# Fitting a nanobody to a DjlA domain protein

The nanobody covers a mostly helical surface that mixes aromatic, polar and charged side chains. That surface belongs to a co-chaperone DjlA N-terminal domain-containing protein from a Verrucomicrobiota bacterium.

Target sequence: MPSLIKKLFGKSDASAQKDGLTQPQREAIVDLLSYCMYADNFVFLAENRFITDTVAKFDWDPKIPFDQFSVRSIANARNATESQVYRDQFLASIRDRLDTAAVKGQALELCHELFLADGARSEEEDAMLQNLRKLLE

Starting nanobody: EVQLVESGGGVVQPGGSLRLSCAASGFTFSGHSMYWYRQAAGIERELIASIYIDGGTSYVDSVKGRFTISRDNSENTMYLQMNSLRAEDTGLYYCATSIIEGSNFEIVWGQGTLVTVSS

In silico complex, binder last:
């Protein structure tokens, strides 16, 4: 469990999934939010807080420290902004892990909310949301 | 060790057809999305087709309707059926996949197979 806040909600097994998600789905959502934050050149302060708050609501697997996962998720997202090959395959991996229509919809809604974290949405963010909608369908 | 081996390239006239194969080994093939890339002389590799774990596919506009990506998980093999070939399709064709261990993300390439479309 990556933070003190997550320790307060401690979950010990998969049979009690209060958030209705699996761990691969949670990881894919974090990867997608990391991608959205870096690919659109957002102010990290507001978007990073949104991601942290979102994960605080998850029943994150305590065997996978979130702080360590987040560092690698951000690194992969940065590689995806610098290489079209990385971007294409990183997004495909995310699509594969978001394996139900319900979780795909939830992930898209979280991307919408992330883009609104600073109170404004650009034409570039709208284009990205349309591309993500096509990827996840 | 993870390996991808392409085959099926060759010389063909415009309007002709080729079927490329990508034999995969060293990983659980059915658990990975697979990709075809192409590289023309002097140009960076371009993604042209994807096939996802759920069987969904995606294509770049220039090949839609002419190329079909498919996979046979029982044979650990991906295919690209290329129809109505054009001179602009000439290039080196690569298959690719990505491997995730923990959060480490790595891309694996084959050596490529050459397709030449000329009259």
């Amino acid at each position: 469990m990556p933070s003190l806040i997550k320790k307060l909600f401690g979950k010990s097994d998969a049979s009690a999934q209060k958030d209705g998600l699996t761990q691969p789905q949670r990881e894919a959502i974090v990867d997608l939010l990391s991608y959205c934050m870096y690919a659109d050149n957002f102010v990290f302060l507001a978007e990073n807080r949104f991601i942290t708050d979102t994960v605080a609501k998850f029943d994150w697997d305590p065997k996978i420290p979130f702080d360590q996962f987040s560092v690698r998720s951000i690194a992969n997202a940065r590689n995806a902004t610098e290489s079209q090959v990385y971007r294409d395959q990183f997004l495909a991996s995310i699509r594969d892990r978001l394996d139900t229509a319900a979780v795909k919809g939830q992930a898209l809604e979280l991307c919408h909310e992330l883009f609104l974290a600073d109170g404004a949405r650009s034409e570039e963010e709208d284009a990205m949301l349309q591309n993500l909608r096509k990827l996840l369908e | 060790e993870v390996q991808l081996v392409e085959s099926g390239g060759g010389v063909v006239q415009p309007g002709g057809s080729l079927r490329l194969s990508c034999a995969a080994s060293g990983f659980t093939f059915s658990g990975h999305s697979m990709y075809w890339y192409r590289q023309a002389a002097g140009i960076e590799r371009e993604l042209i087709a994807s096939i996802y774990i759920d069987g969904g596919t995606s294509y770049v506009d220039s090949v839609k309707g002419r190329f079909t990506i498919s996979r046979d998980n029982s044979e650990n093999t991906m295919y690209l059926q290329m129809n109505s070939l054009r001179a602009e399709d000439t290039g080196l064709y690569y298959c690719a996949t990505s491997i995730i261990e923990g959060s480490n993300f790595e891309i694996v390439w084959g050596q490529g197979t050459l397709v030449t479309v000329s009259s």

All structures and binding outcomes here come from computation, with nothing measured. Numbering runs sequentially along each chain, without an antibody scheme. Mutated residues belong to the binder, and the residues they touch to the target. Each round starts from the parent, the best design so far.

## Round 1: tyrosine in place of Ile100

Problem: Ile100 in CDR3 only grazes target Ser93. What does a larger, aromatic residue do?

Solution: Predicted affinity rises, and the variant becomes the parent. Tyr100 hydrogen-bonds to Asp31 and lies against it and Arg97. Its reach and hydroxyl probably suit this charged patch.

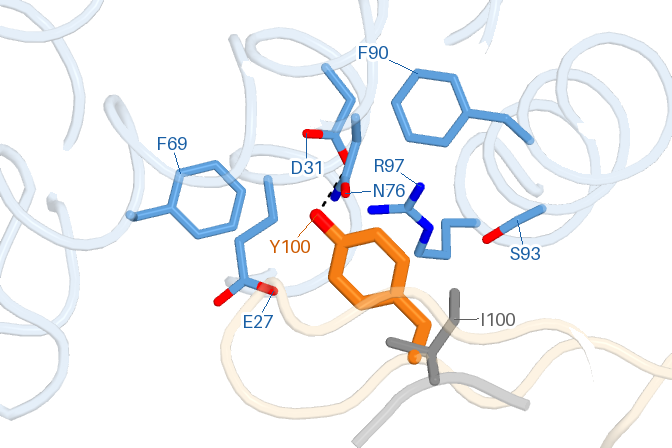
Tyrosine (orange) in place of Ile100 (gray), with target residues including Asp31 and Arg97 in blue. These views use one predicted model apiece and draw its polar contacts as dashes; the discussion ignores those that don't recur across predictions.

## Round 2: arginine in place of Phe105

Problem: Phe105 in CDR3 nestles against target Tyr86, Gln89 and Phe90, with a backbone hydrogen bond to Tyr86. Can arginine serve here?

Solution: The variant ranks far lower and is dropped. No reliable pose emerges, but this largely aromatic site probably resists burying a charge.

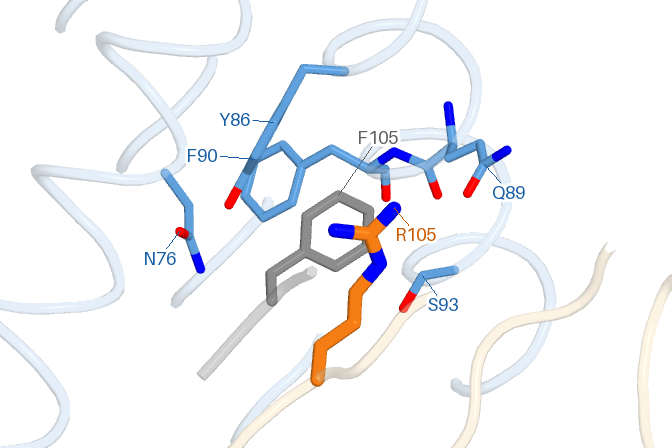
Arginine in place of Phe105, near target Tyr86, Gln89 and Phe90.

## Round 3: glutamate in place of Ile107

Problem: Ile107 in CDR3 rests on target Val85, Tyr86 and Gln89. How does an acid fare?

Solution: Predicted affinity falls sharply, so the parent stays. The binder cannot be placed with confidence. A carboxylate would likely shed water here without gaining a charged partner.

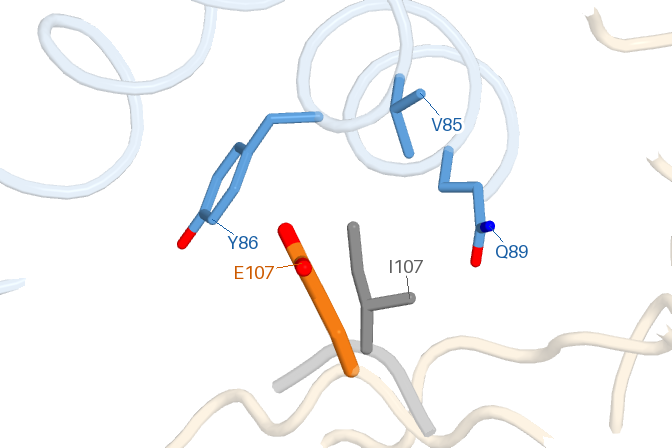
Glutamate in place of Ile107, overlaid on the parent's pose beside target Val85, Tyr86 and Gln89.

## Round 4: histidine in place of Tyr35, lysine in place of Ile53

Problem: Tyr35 in CDR1 touches target Gln89 and Ala92, while Ile53 in CDR2 touches Asp96. What follows when both change?

Solution: The pair is expected to enhance affinity and is kept. His35 touches only Gln89. Lys53 and binder Ser33 gain backbone hydrogen bonds to Asp96, and binder Tyr100 bonds to Arg97, though Phe105 loses its backbone bond. Lysine plausibly suits its acidic neighbor, but either mutation could be responsible.

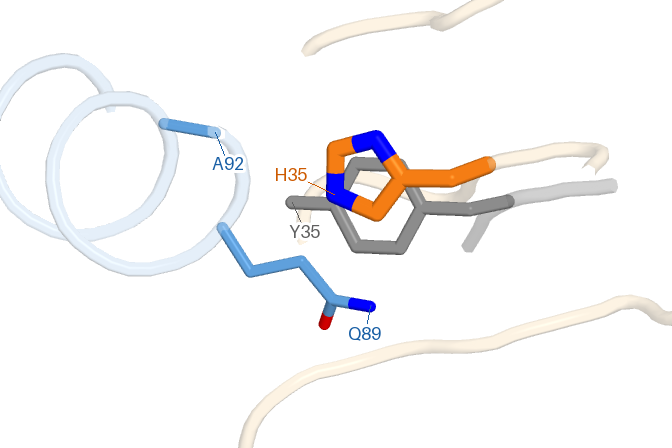
Histidine in place of Tyr35, near target Gln89 and Ala92.

## Round 5: tyrosine in place of His32 and His35, isoleucine in place of Lys53

Problem: His32 in CDR1 brushes target Asp96, His35 touches Gln89, and Lys53 bonds to Asp96. What if the last round is reversed and position 32 changes too?

Solution: The design ranks far below the parent, which stands. Tyr32 remains peripheral, Tyr35 regains Ala92, and Ile53 lacks the backbone bond. Undoing the earlier pair probably contributes.

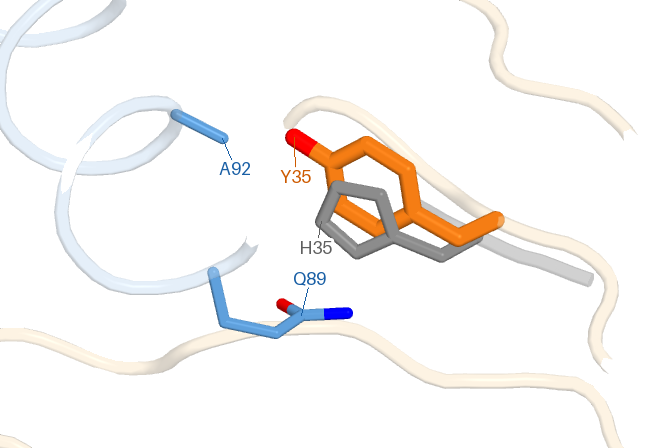
Tyrosine in place of His35, near target Gln89 and Ala92.

## Round 6: glutamate in place of Tyr52, isoleucine in place of Phe105

Problem: Tyr52 in CDR2 lies against target Ala92 and Arg95, and Phe105 against Tyr86, Gln89 and Phe90. Can both rings be replaced?

Solution: Much weaker binding is predicted, and neither mutation is kept. With no dependable pose, lost aromatic packing is only a plausible cause.

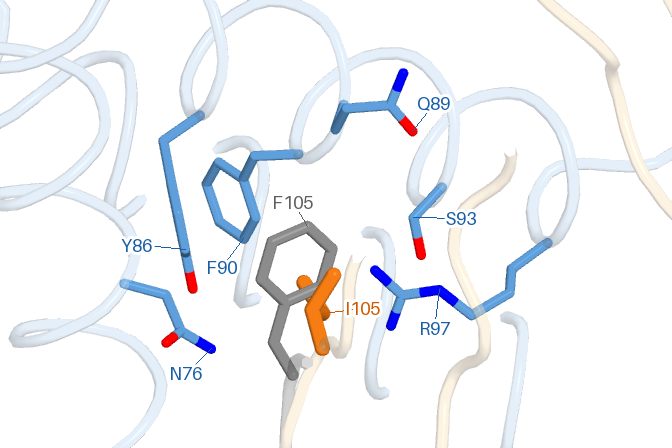
Isoleucine in place of Phe105, near target Tyr86, Gln89 and Phe90.

## Round 7: arginine in place of Gly31, tyrosine in place of His32, glutamate in place of Asp54

Problem: In CDR1, Gly31 has no steady contact and His32 grazes target Asp96. In CDR2, Asp54 forms salt bridges with target Arg95 and Lys104. What do larger residues bring?

Solution: This design is predicted to bind more tightly and becomes the parent. Arg31 and Tyr32 only skim Asp96, and Glu54 pairs with Arg95 alone. Binder Ser98 rearranges its hydrogen bonding to Gln89 and reaches Ser93. The gain may be indirect, since the mutated residues' own contacts do not explain it.

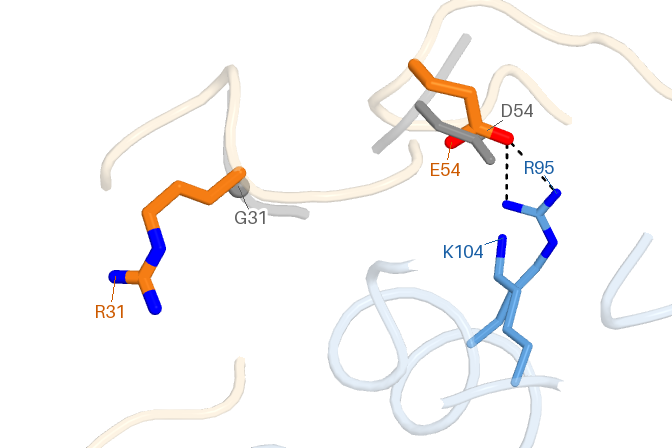
Glutamate in place of Asp54 and arginine in place of Gly31, with target Arg95 and Lys104.

## Round 8: aspartate in place of Glu54, leucine in place of Phe105

Problem: Glu54 pairs with target Arg95, and Phe105 now touches Tyr86, Gln89, Phe90 and Ser93. How do smaller relatives compare?

Solution: Predicted affinity falls, leaving the parent unchanged. Asp54 recovers the bridge to target Lys104, but Leu105 loses Tyr86 and Ser93. Reduced packing may outweigh the extra ion pair.

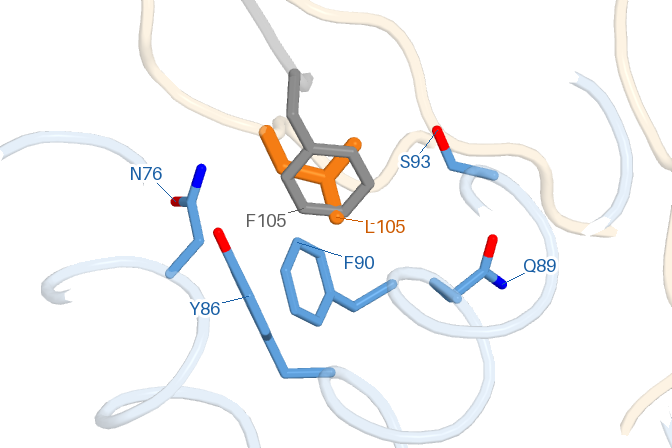
Leucine in place of Phe105, near target Tyr86, Phe90 and Ser93.

## Round 9: tyrosine in place of His35, aspartate in place of Asn104

Problem: His35 touches target Gln89, and binder Asn104 in CDR3 hardly reaches Arg72. What do a larger ring and an acid do?

Solution: Together they are expected to hurt, and are dropped. Tyr35 adds Ala92 and Asp104 forms a salt bridge with Arg72, so the contacts leave the decline unexplained.

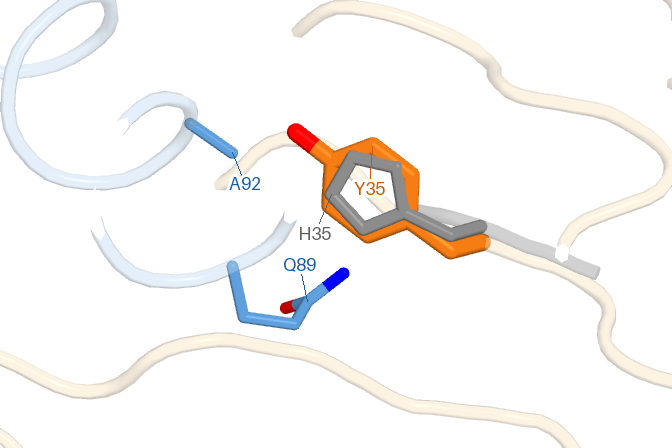
Tyrosine in place of His35, beside target Gln89 and Ala92.

## Round 10: leucine in place of Tyr52 and Phe105

Problem: Tyr52 leans on target Arg95, while Phe105 spans Tyr86, Gln89, Phe90 and Ser93. Is hydrophobic character enough at these sites?

Solution: The variant ranks far lower and is set aside. Leu52 still meets Arg95, but binder Glu54 loses its salt bridge, and Leu105 retains only Tyr86 and Phe90. Flat rings probably cover these surfaces better.

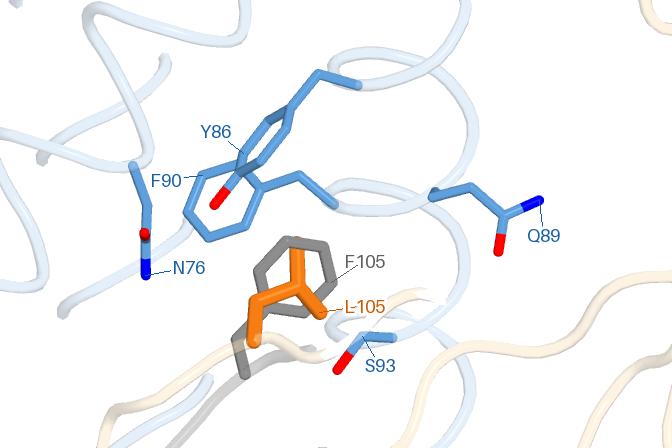
Leucine in place of Phe105, beside target Tyr86, Gln89 and Phe90.

## Round 11: arginine in place of Tyr32, tyrosine in place of His35, threonine in place of Ser58

Problem: Tyr32 skims target Asp96, His35 touches Gln89, and Ser58 in CDR2 has no steady partner. What does changing all three do?

Solution: It is expected to reduce affinity greatly, so the parent stays. Arg32 and Thr58 gain no contacts, while Tyr35 adds Ala92. Binder Ser98 loses its hydrogen bonds to Gln89 and its contact with Ser93, which may explain part of the drop.

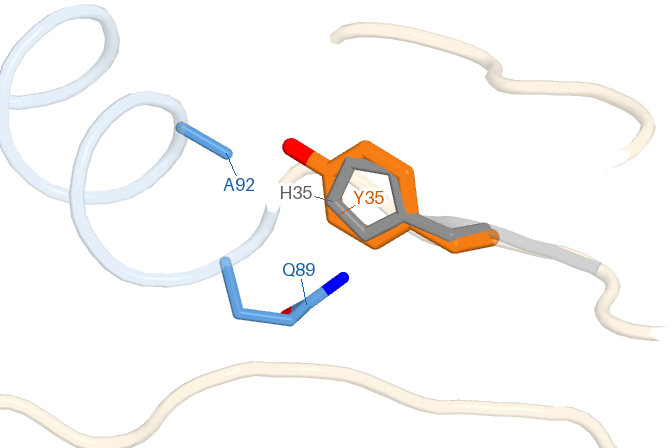
Tyrosine in place of His35, with target Gln89 and Ala92.

## Round 12: leucine in place of Ser33, threonine in place of Lys53, phenylalanine in place of Ser103

Problem: Ser33 in CDR1 and Lys53 hydrogen-bond to target Asp96, and Lys53 also pairs with Asp99. Ser103 in CDR3 bonds to Glu27 and Arg72 and touches Phe69. How do less polar residues fare?

Solution: The design ranks lower and is not kept. In a shifted pose, Phe103 spreads over a patch including Ile64 and Phe69, and Thr53 still bonds to Asp96. The added packing may not repay the lost Asp99 bridge and serine hydrogen bonds.

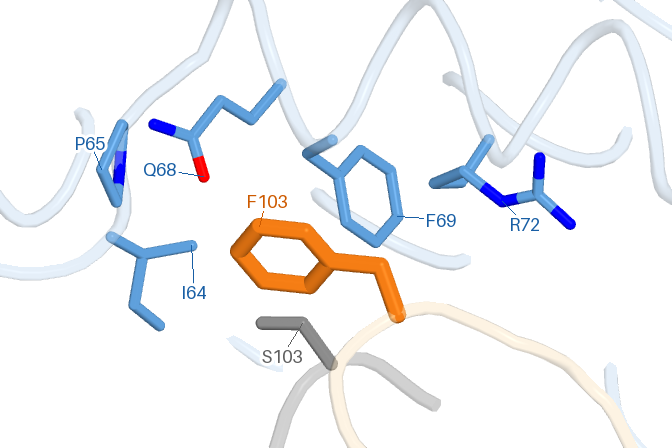
Phenylalanine in place of Ser103, with the parent overlaid on the new pose near target Ile64, Phe69 and Arg72.

## Round 13: asparagine in place of Tyr32, lysine in place of Tyr52

Problem: Tyr32 grazes target Asp96, and Tyr52 rests on Arg95. What happens with more polar replacements?

Solution: Weaker binding is predicted, and the parent holds. Asn32 stays marginal, while Lys52 brings a positive charge close to Arg95, making repulsion a likely contributor.

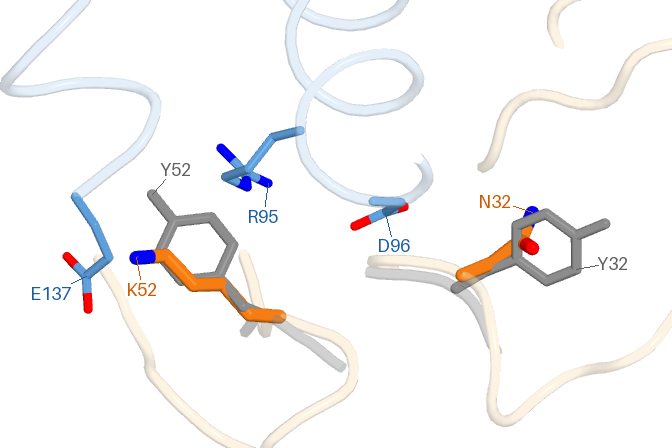
Lysine in place of Tyr52 and asparagine in place of Tyr32, near target Arg95 and Asp96.

## Round 14: tyrosine in place of Ser33

Problem: Ser33 bonds to target Asp96 through both backbone and side chain. Can a larger hydroxyl-bearing residue do the job?

Solution: Predicted affinity falls steeply, so serine stays. Tyr33 lies against Ala92 and Arg95 without bonding to Asp96, and binder Glu54 loses its salt bridge. The ring seems too bulky to preserve this polar network.

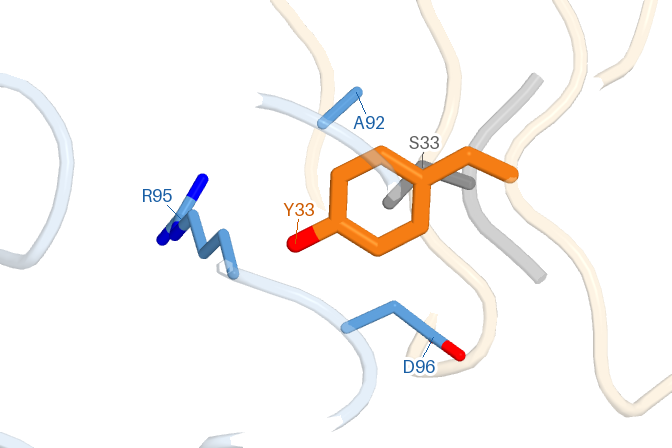
Tyrosine in place of Ser33, near target Ala92, Arg95 and Asp96.

## Round 15: aspartate in place of Ser33, asparagine in place of Lys53

Problem: Both residues bond to target Asp96, and Lys53 pairs with Asp99. Can other polar residues substitute?

Solution: The variant ranks far lower and is discarded. Its pose is uncertain, but adding an acid and removing a base probably creates repulsion with these target aspartates.

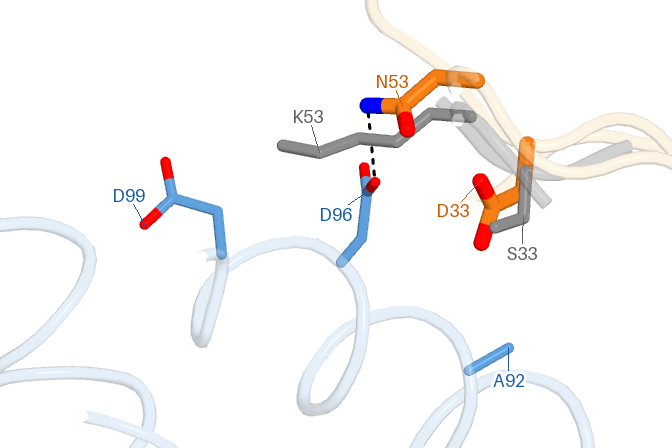
Aspartate in place of Ser33 and asparagine in place of Lys53, near target Asp96 and Asp99.

## Round 16: tyrosine in place of His35, leucine in place of Phe105, serine in place of Ile107

Problem: All three touch target Gln89, and Phe105 and Ile107 also cover Tyr86. What comes of remodelling this cluster?

Solution: The combination is expected to hurt badly and is dropped. No trustworthy pose results, though two smaller CDR3 side chains would likely thin the hydrophobic contact.

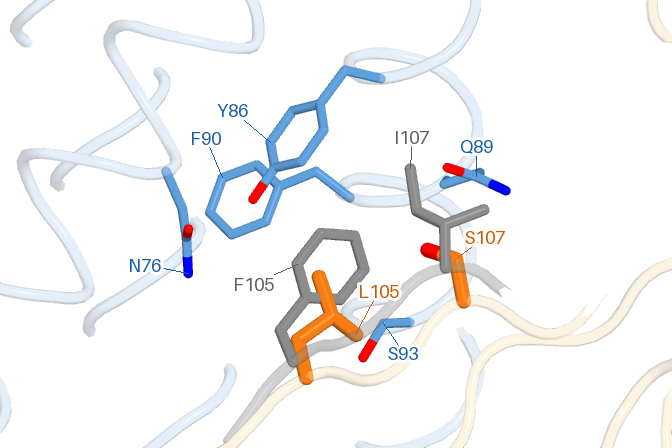
Leucine in place of Phe105 and serine in place of Ile107, near target Tyr86, Gln89 and Phe90.

## What this target wants

The best design comes from round 7 and ranks far above the start, with a confidently predicted interface. It carries forward Arg31, Tyr32, His35, Lys53, Glu54 and Tyr100.

Final nanobody: EVQLVESGGGVVQPGGSLRLSCAASGFTFSRYSMHWYRQAAGIERELIASIYKEGGTSYVDSVKGRFTISRDNSENTMYLQMNSLRAEDTGLYYCATSIYEGSNFEIVWGQGTLVTVSS

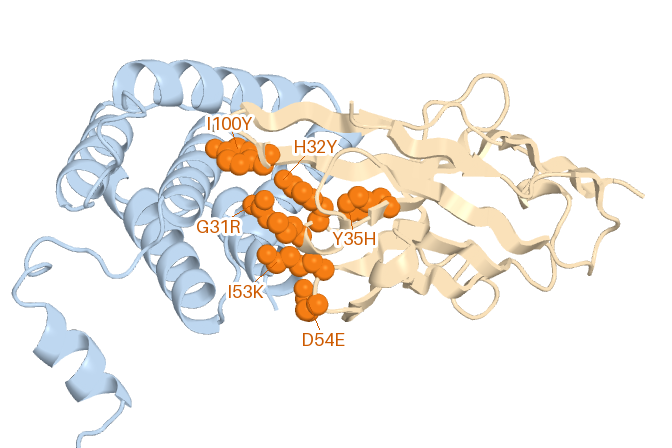
The final complex, with the target pale blue, the binder pale orange and the mutated side chains as orange spheres.

The predictions favor phenylalanine at binder position 105 and a hydrophobic residue at 107, covering the area around target Tyr86 and Gln89. They also favor tyrosine at 100, which in the final model bonds to target Glu27 and Arg97.

Along the target's charged stretch, they favor a small hydrogen-bonding serine at 33 against Asp96, lysine at 53 toward Asp99, and tyrosine at 52 with an acid at 54 around Arg95. Binder His35, Tyr37 and Ser98 surround target Gln89. The preferences at 35, 52, 53 and 54 rest on combined mutations and are less certain.

The predictions argue against arginine at 105, glutamate at 107, bulk at 33, and like charges facing target Arg95 or Asp96. Every combination that shrinks Phe105 or restores Tyr35 ranks lower, even when it adds a salt bridge elsewhere.